# Designing a minibinder for a Eubacteriales macro domain-containing protein

The target is a macro domain-containing protein from Eubacteriales.

Target sequence: MIHFTTGNLLNSSAEYLVNAVNCEGIMGKGLAYQFKLKFPKMYEDYRRACKNGTLTIGKLHCYKENNKTIINFPTKDKWTQKSDIKYIITGLNKLVELTKILNIKNIAIPALCCGNGGLNWKIIKLVIINKLTPLKNHIDIFVYEPFC

Starting binder sequence: DDDDDLDEEEEEEEVAAFKQIVIKLDDDAARELFATVSGVVSRRMRRRLRRAYREGIAIGRRRRRARQ

The two are predicted to dock like this:
């Protein structure tokens, strides 16, 4: 079932947590910074994956720490860039594949293009619904909307 | 104070936001976005988004030609 909610994704009961990242190895602000503080071994592994080129646009990085599996989802290449809707669509296709490979039963997903205001989120929300609806009867999906 | 009237205003805002995104995308990205969002909306909204898509594509192409 797909649930839309608000609050801090890091407090989710879901076993799988998605984190919006860049490909430069920087978790410097907002939710990503909180992920770095809570999951320092995940951050070091993510940083290595960025530096050695195994985490790029269109790929996902996974790391298990503290009984959570963190899925680092690139929404931009460089940390100073704005998120790109093409990267979000590509990443969601990969995320759907990953849910099947790992037999994921529950997952928490952040607002993948936050910071652009409500109207941009409304369009990205439709994209998320389209990509994840085929999973709705097999997986509990918690989509965290932008805080306003 | 009909809920349908409120839904129509929200739909108009969503269509306008979609059009502005399409204007800034290349044709292939815009086509993929339209296909993706039209799969999860009502038939009425799909018609509105298709019109906005066509208009946005035309505007985007004109702006790219003007910058060459």
């Amino acid at each position: 079932m797909i649930h839309f909610t608000t609050g801090n994704l890091l407090n989710s009961s879901a076993e799988y947590l998605v984190n919006a990242v860049n490909c430069e190895g920087i978790m410097g602000k907002g939710l990503a910074y909180q992920f770095k503080l809570k999951f320092p071994k995940m951050y070091e592994d993510y940083r290595r994956a960025c530096k050695n080129g195994t985490l790029t646009i269109g790929k996902l990085h996974c790391y298990k720490e503290n009984n959570k599996t963190i899925i680092n989802f690139p929404t931009k290449d460089k940390w100073t860039q704005k998120s790109d809707i093409k990267y979000i669509i590509t990443g969601l296709n990969k995320l759907v594949e990953l849910t099947k490979i790992l037999n994921i039963k529950n997952i928490a997903i952040p607002a993948l293009c936050c910071g652009n205001g409500g109207l941009n989120w409304k369009i990205i929300k439709l994209v998320i619904i389209n990509k994840l609806t085929p999973l709705k009867n097999h997986i509990d999906i918690f989509v965290y909307e932008p805080f306003c | 104070d009909d809920d349908d009237d409120l839904d129509e205003e929200e739909e108009e805002e969503e269509v306008a936001a979609f059009k502005q995104i399409v204007i800034k995308l290349d044709d292939d990205a815009a086509r993929e976005l339209f296909a993706t969002v039209s799969g999860v909306v009502s038939r009425r909204m799909r018609r509105r988004l298709r019109r906005a898509y066509r208009e946005g594509i035309a505007i985007g192409r004109r702006r790219r030609r003007a910058r060459q």

All structures and binding effects described here are computed predictions, and none has been measured.

## The binder's second helix and flanking loops

Trial 1: What does D26W do in the loop before the binder's second helix?

Result: It is predicted to be harmful. D26 forms a salt bridge with target K86, and with tryptophan the binder can no longer be placed reliably. The lost negative charge is a plausible cause, as is the added bulk.

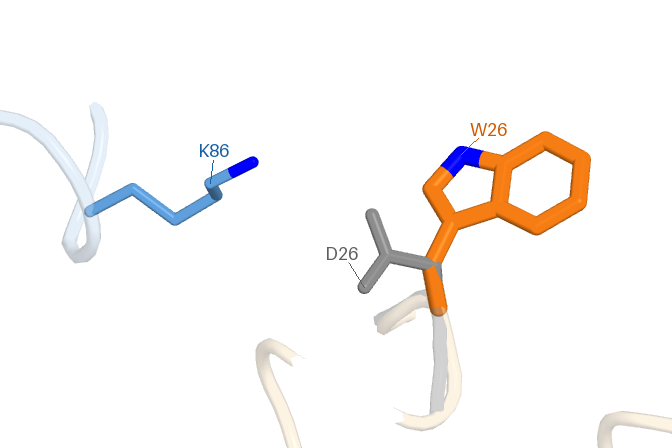
D26W overlaid on the earlier pose near K86, with the old side chain gray, the new one orange and target residues blue. The close-ups each come from a single predicted structure, whose polar contacts are dashed; the text counts only contacts that most of the models share.

Trial 2: How does V40I fare in the second helix?

Result: The mutation is predicted to be harmful. V40 sits against target L126, I129 and N130, while the variant has no dependable binding pose. Isoleucine adds just one carbon, so the fit here may be tight.

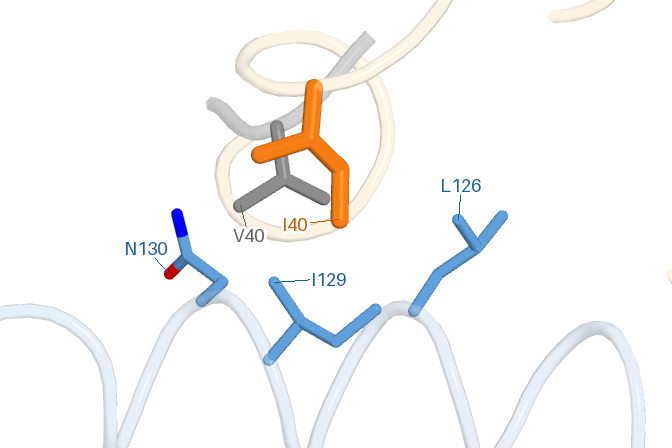
V40I with target L126, I129 and N130.

Trial 3: What about V41A, just past that helix?

Result: This is also predicted to be harmful, and the starting design stays. V41 touches target L126; with alanine, the binder's placement becomes uncertain. A lone methyl group probably covers too little of the leucine.

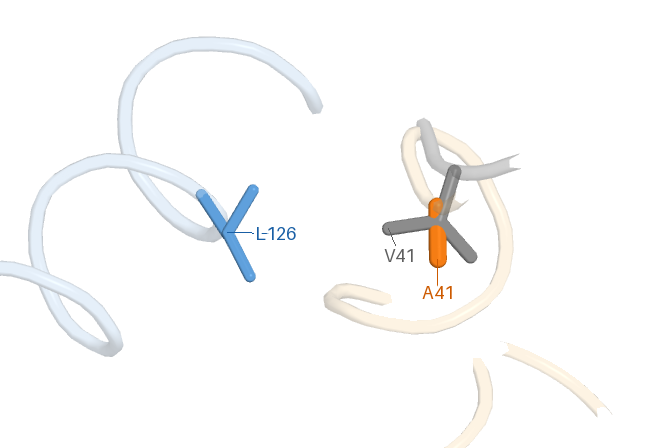
V41A beside target L126.

## The first helix and the surrounding loops

Trial 4: What happens with E14I + I21Q in the first helix?

Result: The pair is predicted to be very helpful and becomes the best design so far. I14 lies against target K122, as E14 did, and may suit the hydrocarbon part of that lysine. I21 rested on target I123, whereas Q21 only grazes target I85, G118 and L119. Binder A17 gains contacts with target N120 and I123, suggesting that the helix settles better. Neither mutation can be credited separately.

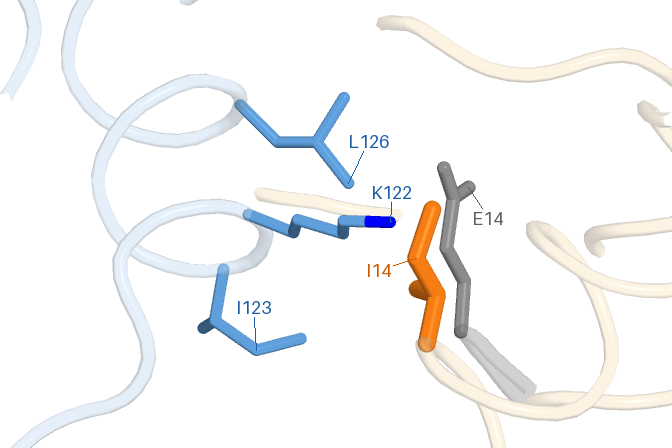
E14I with target K122, I123 and L126.

Trial 5: How does D26E + A29L fare where the loop meets the second helix?

Result: The prediction is that it is harmful. Glutamate keeps the charge of D26 but loses its salt bridge to target K86, while L29 touches that lysine as A29 did. The longer acid may be poorly placed, though this trial cannot separate the two mutations.

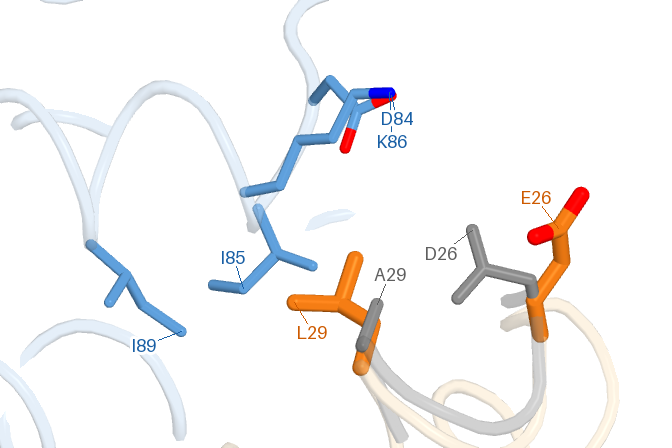
A29L and D26E near target D84, I85, K86 and I89.

Trial 6: What does D2A + A35R + R43P do, spread from the N-terminal tail to the third helix?

Result: The set is predicted to be helpful, and all three mutations carry forward. None of the original residues holds a lasting contact with the target, nor does R35 or P43. A2 merely brushes target L126 and I129. These contacts do little to explain the gain, which could come from the binder's own shape or charge.

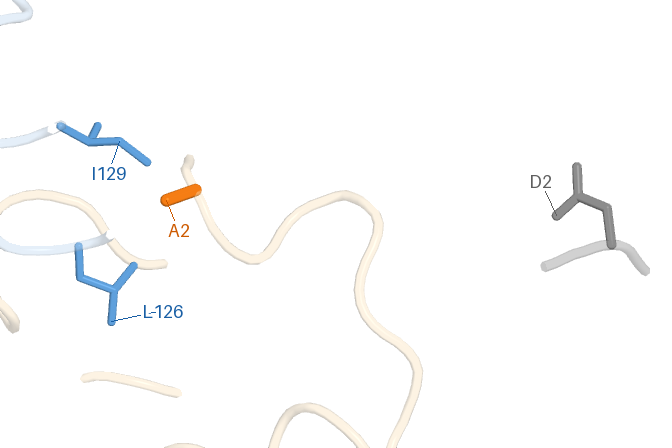
D2A near target L126 and I129, with the old binder overlaid on the new pose.

## The hydrophobic face and the residues around it

Trial 7: What follows from L25N + L33I + V37K, in the loop and second helix?

Result: Together they are predicted to be very harmful. Binder L25 and L33 normally meet target I85, and V37 meets target L126, but the variant has no reliable pose. Putting a polar and a charged side chain on this oily surface is a likely cost, and the branching of I33 may add to it.

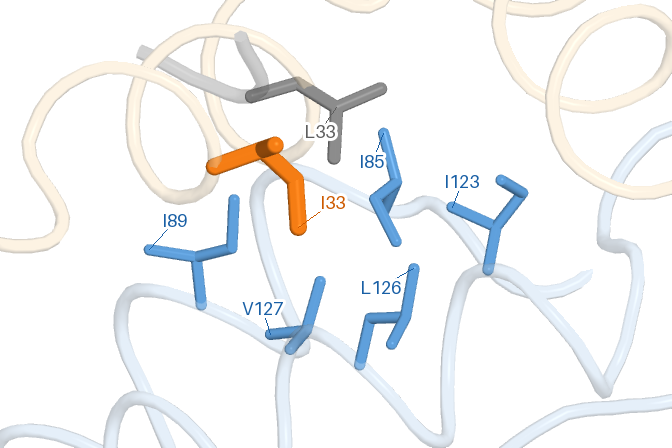
L33I overlaid on the earlier pose, with target I85, I89, I123, L126 and V127.

Trial 8: Does Y53L, in the third helix, make a difference?

Result: It is predicted to be harmful. Neither tyrosine nor leucine stays in contact with the target, and binder F18 actually gains a contact with target I123. The interface does not explain the loss; tyrosine may support the binder's fold.

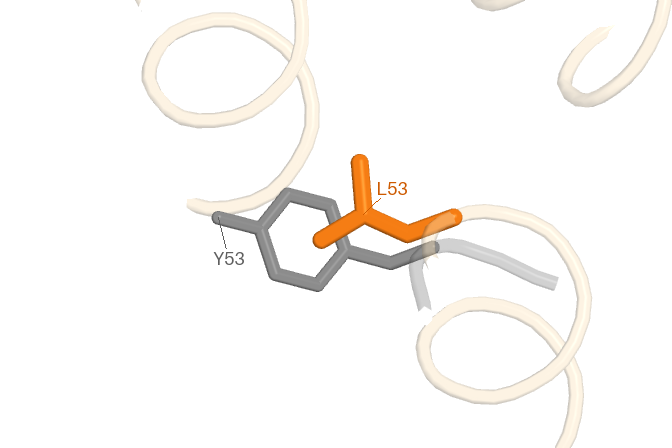
Y53L, with no target residue close enough to draw.

Trial 9: How does Q21S fare in the first helix?

Result: Serine is predicted to be harmful here. Q21 lightly touches target I85, G118 and L119, and S21 is just as tenuously near target G118 and I123. Such faint contacts offer little explanation, although serine generally favors a helix less than glutamine does.

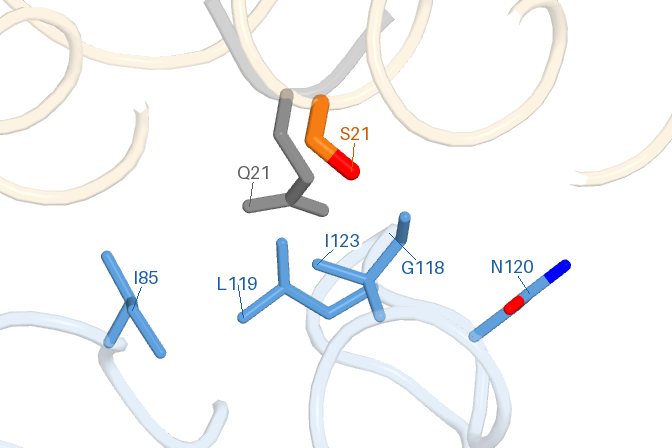
Q21S with target I85, G118, L119, N120 and I123.

Trial 10: What does E13R + L25F + V37I do across the first two helices and the loop between them?

Result: This combination is predicted to be very harmful. E13 lies against target K122 and forms a salt bridge with it, but R13 loses both interactions. F25 still meets target I85, and I37 keeps target L126 while adding V127. Placing a positive charge near the lysine is a reasonable suspect, though the larger hydrophobic residues may also fit poorly.

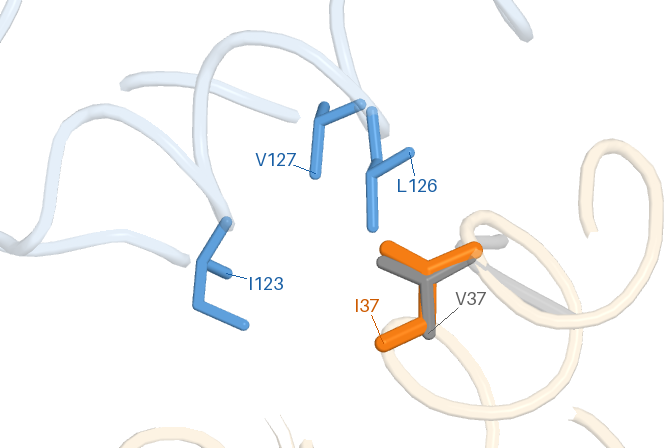
V37I with target I123, L126 and V127.

Trial 11: What about E13D + L25M + V41A?

Result: These too are predicted to be very harmful. The shorter D13 keeps the salt bridge to target K122 but no longer nestles against it. M25 preserves the contact with target I85, while A41 loses touch with target L126. V41A was unfavorable alone in the starting design, so it probably contributes.

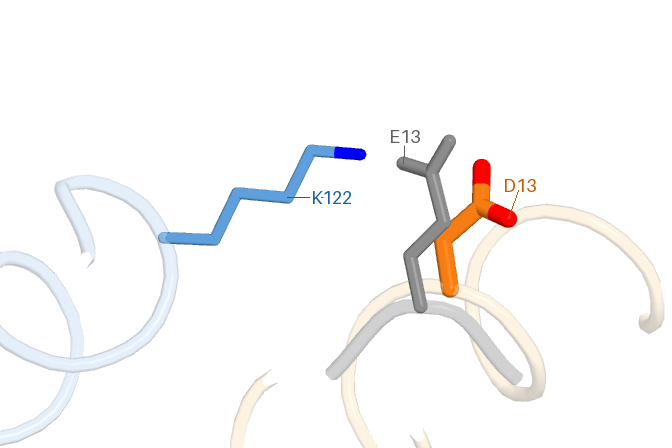
E13D beside target K122.

Trial 12: How does A29L fare by itself in the second helix?

Result: On its own it is predicted to be harmful. Leucine touches target K86 just as alanine does, so the extra bulk wins no new partner and may crowd the site. This also means the loss in trial 5 need not come from D26E.

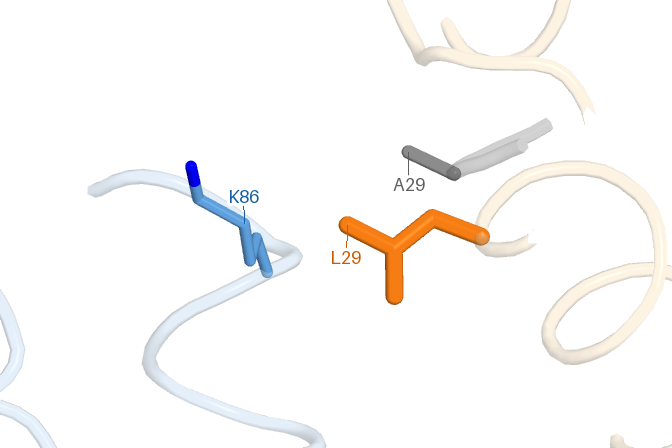
A29L beside target K86.

Trial 13: What happens with I14W + V37F, one in each of the first two helices?

Result: The pair is predicted to be very harmful. I14 rests against target K122 and V37 against target L126, but with both aromatic replacements the binder's position is uncertain. One or both rings may be too large for the space.

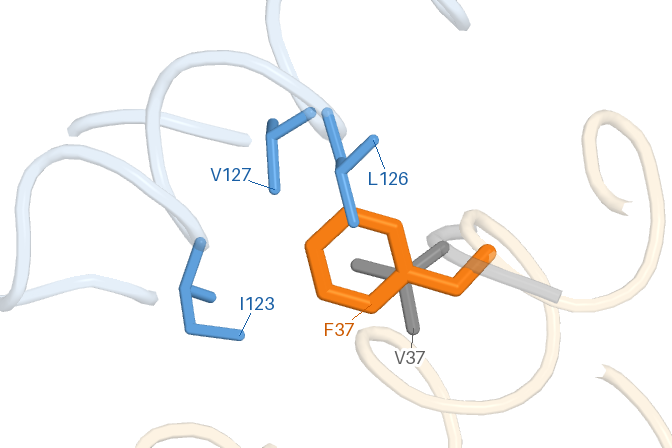
V37F overlaid on the earlier pose, with target I123, L126 and V127.

Trial 14: What does T36I do in the second helix?

Result: It is predicted to be helpful and joins the best design so far. T36 contacts target V127 and N130, with a backbone hydrogen bond to N130. I36 keeps all of this and also reaches target I89 and K131. Exchanging a hydroxyl for more hydrocarbon appears to suit this largely nonpolar patch. The gain comes despite losing the salt bridge from binder E13 to target K122 and the contact between binder E32 and target I89.

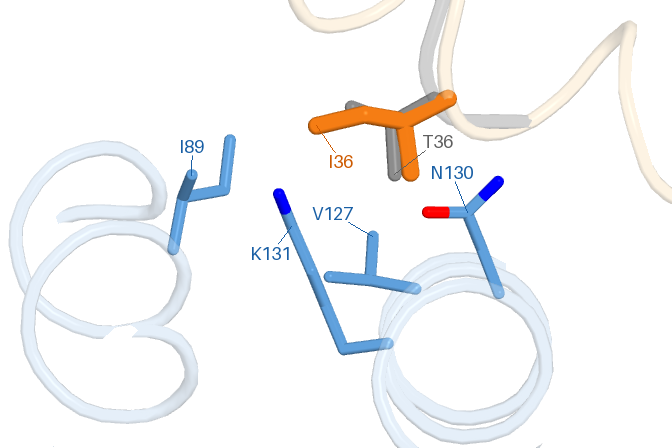
T36I with target I89, V127, N130 and K131.

Trial 15: How does A17S + L25F + L33Y fare, in the first helix, loop and second helix?

Result: The three are predicted to be very harmful. Before the change, A17 sits against target N120 and I123, L25 against target I85 and K86, and L33 against target I85. Afterwards no trustworthy pose emerges. Two rings may crowd I85, or the new hydroxyls may be poorly accommodated, but the causes cannot be separated.

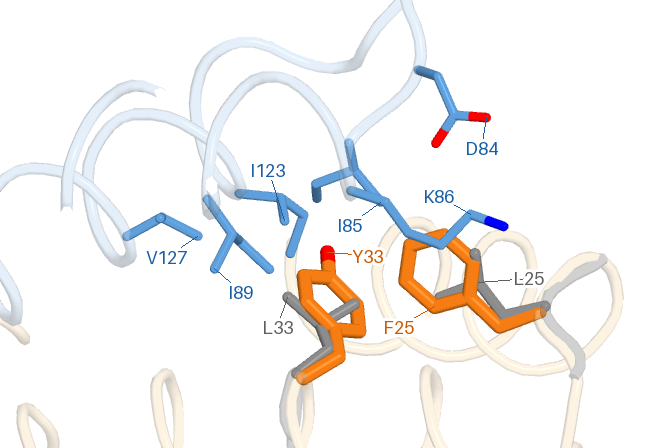
L33Y and L25F overlaid on the earlier pose, with target D84, I85, K86, I89, I123 and V127.

Trial 16: What does L33Q do in the second helix?

Result: Glutamine is predicted to be very harmful. It only skims target I85, where leucine made firm contact, and the binder shifts. Binder A17 loses target N120 and I123, and binder L25 loses I85. In the tail, D1 gains a backbone hydrogen bond to target K136, and A2 meets target N130 and T133, but these do not compensate. The nonpolar side chain of L33 seems to hold the wider interface in place.

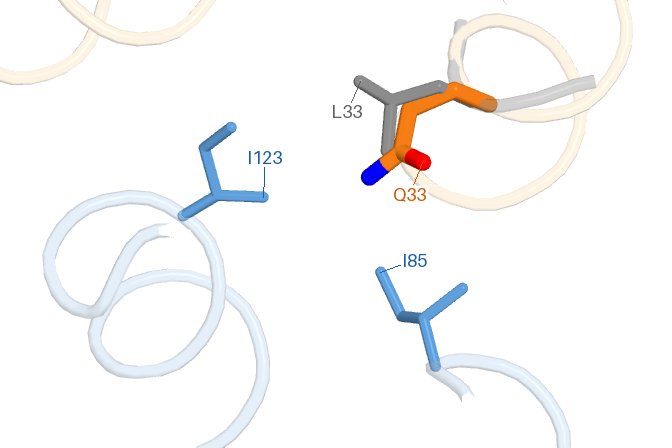
L33Q with target I85 and I123, with the old binder overlaid on the new pose.

## What the target wants from a binder

The best design overall comes from trial 14 and carries D2A + E14I + I21Q + A35R + T36I + R43P. It is predicted to be a large improvement on the start, with a confidently modelled interface.

Final binder sequence: DADDDLDEEEEEEIVAAFKQQVIKLDDDAARELFRIVSGVVSPRMRRRLRRAYREGIAIGRRRRRARQ

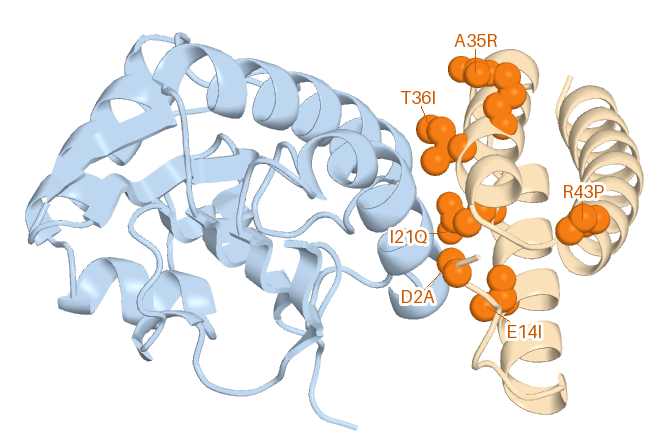
The whole final complex, with the target pale blue, the binder pale orange and side chains that differ from the start as orange spheres.

The predictions favor medium-sized aliphatic side chains against the target's helices. Binder L25 and L33 cover target I85, while binder V37, V40 and V41 gather around target L126. Binder I36 spans target I89, V127, N130 and K131, and is the only mutation shown to be favorable by itself.

At the edges, the predictions favor small residues and nearby acids. Binder A17 fits against target N120 and I123, and binder A29 against target K86. Target K122 lies against binder E13 and I14 and forms a salt bridge with binder E10, while E13 hydrogen-bonds to target N120. Keeping binder D26 looks prudent, as do Q21 and Y53, although contacts do not explain those last two.

The single mutations argue against a polar residue at binder position 33, added bulk at 29 or 40, a smaller residue at 41 and tryptophan at 26. Aromatic rings at 14, 25, 33 or 37 and lysine or arginine at 13 or 37 also look unfavorable, but were tested only in combinations.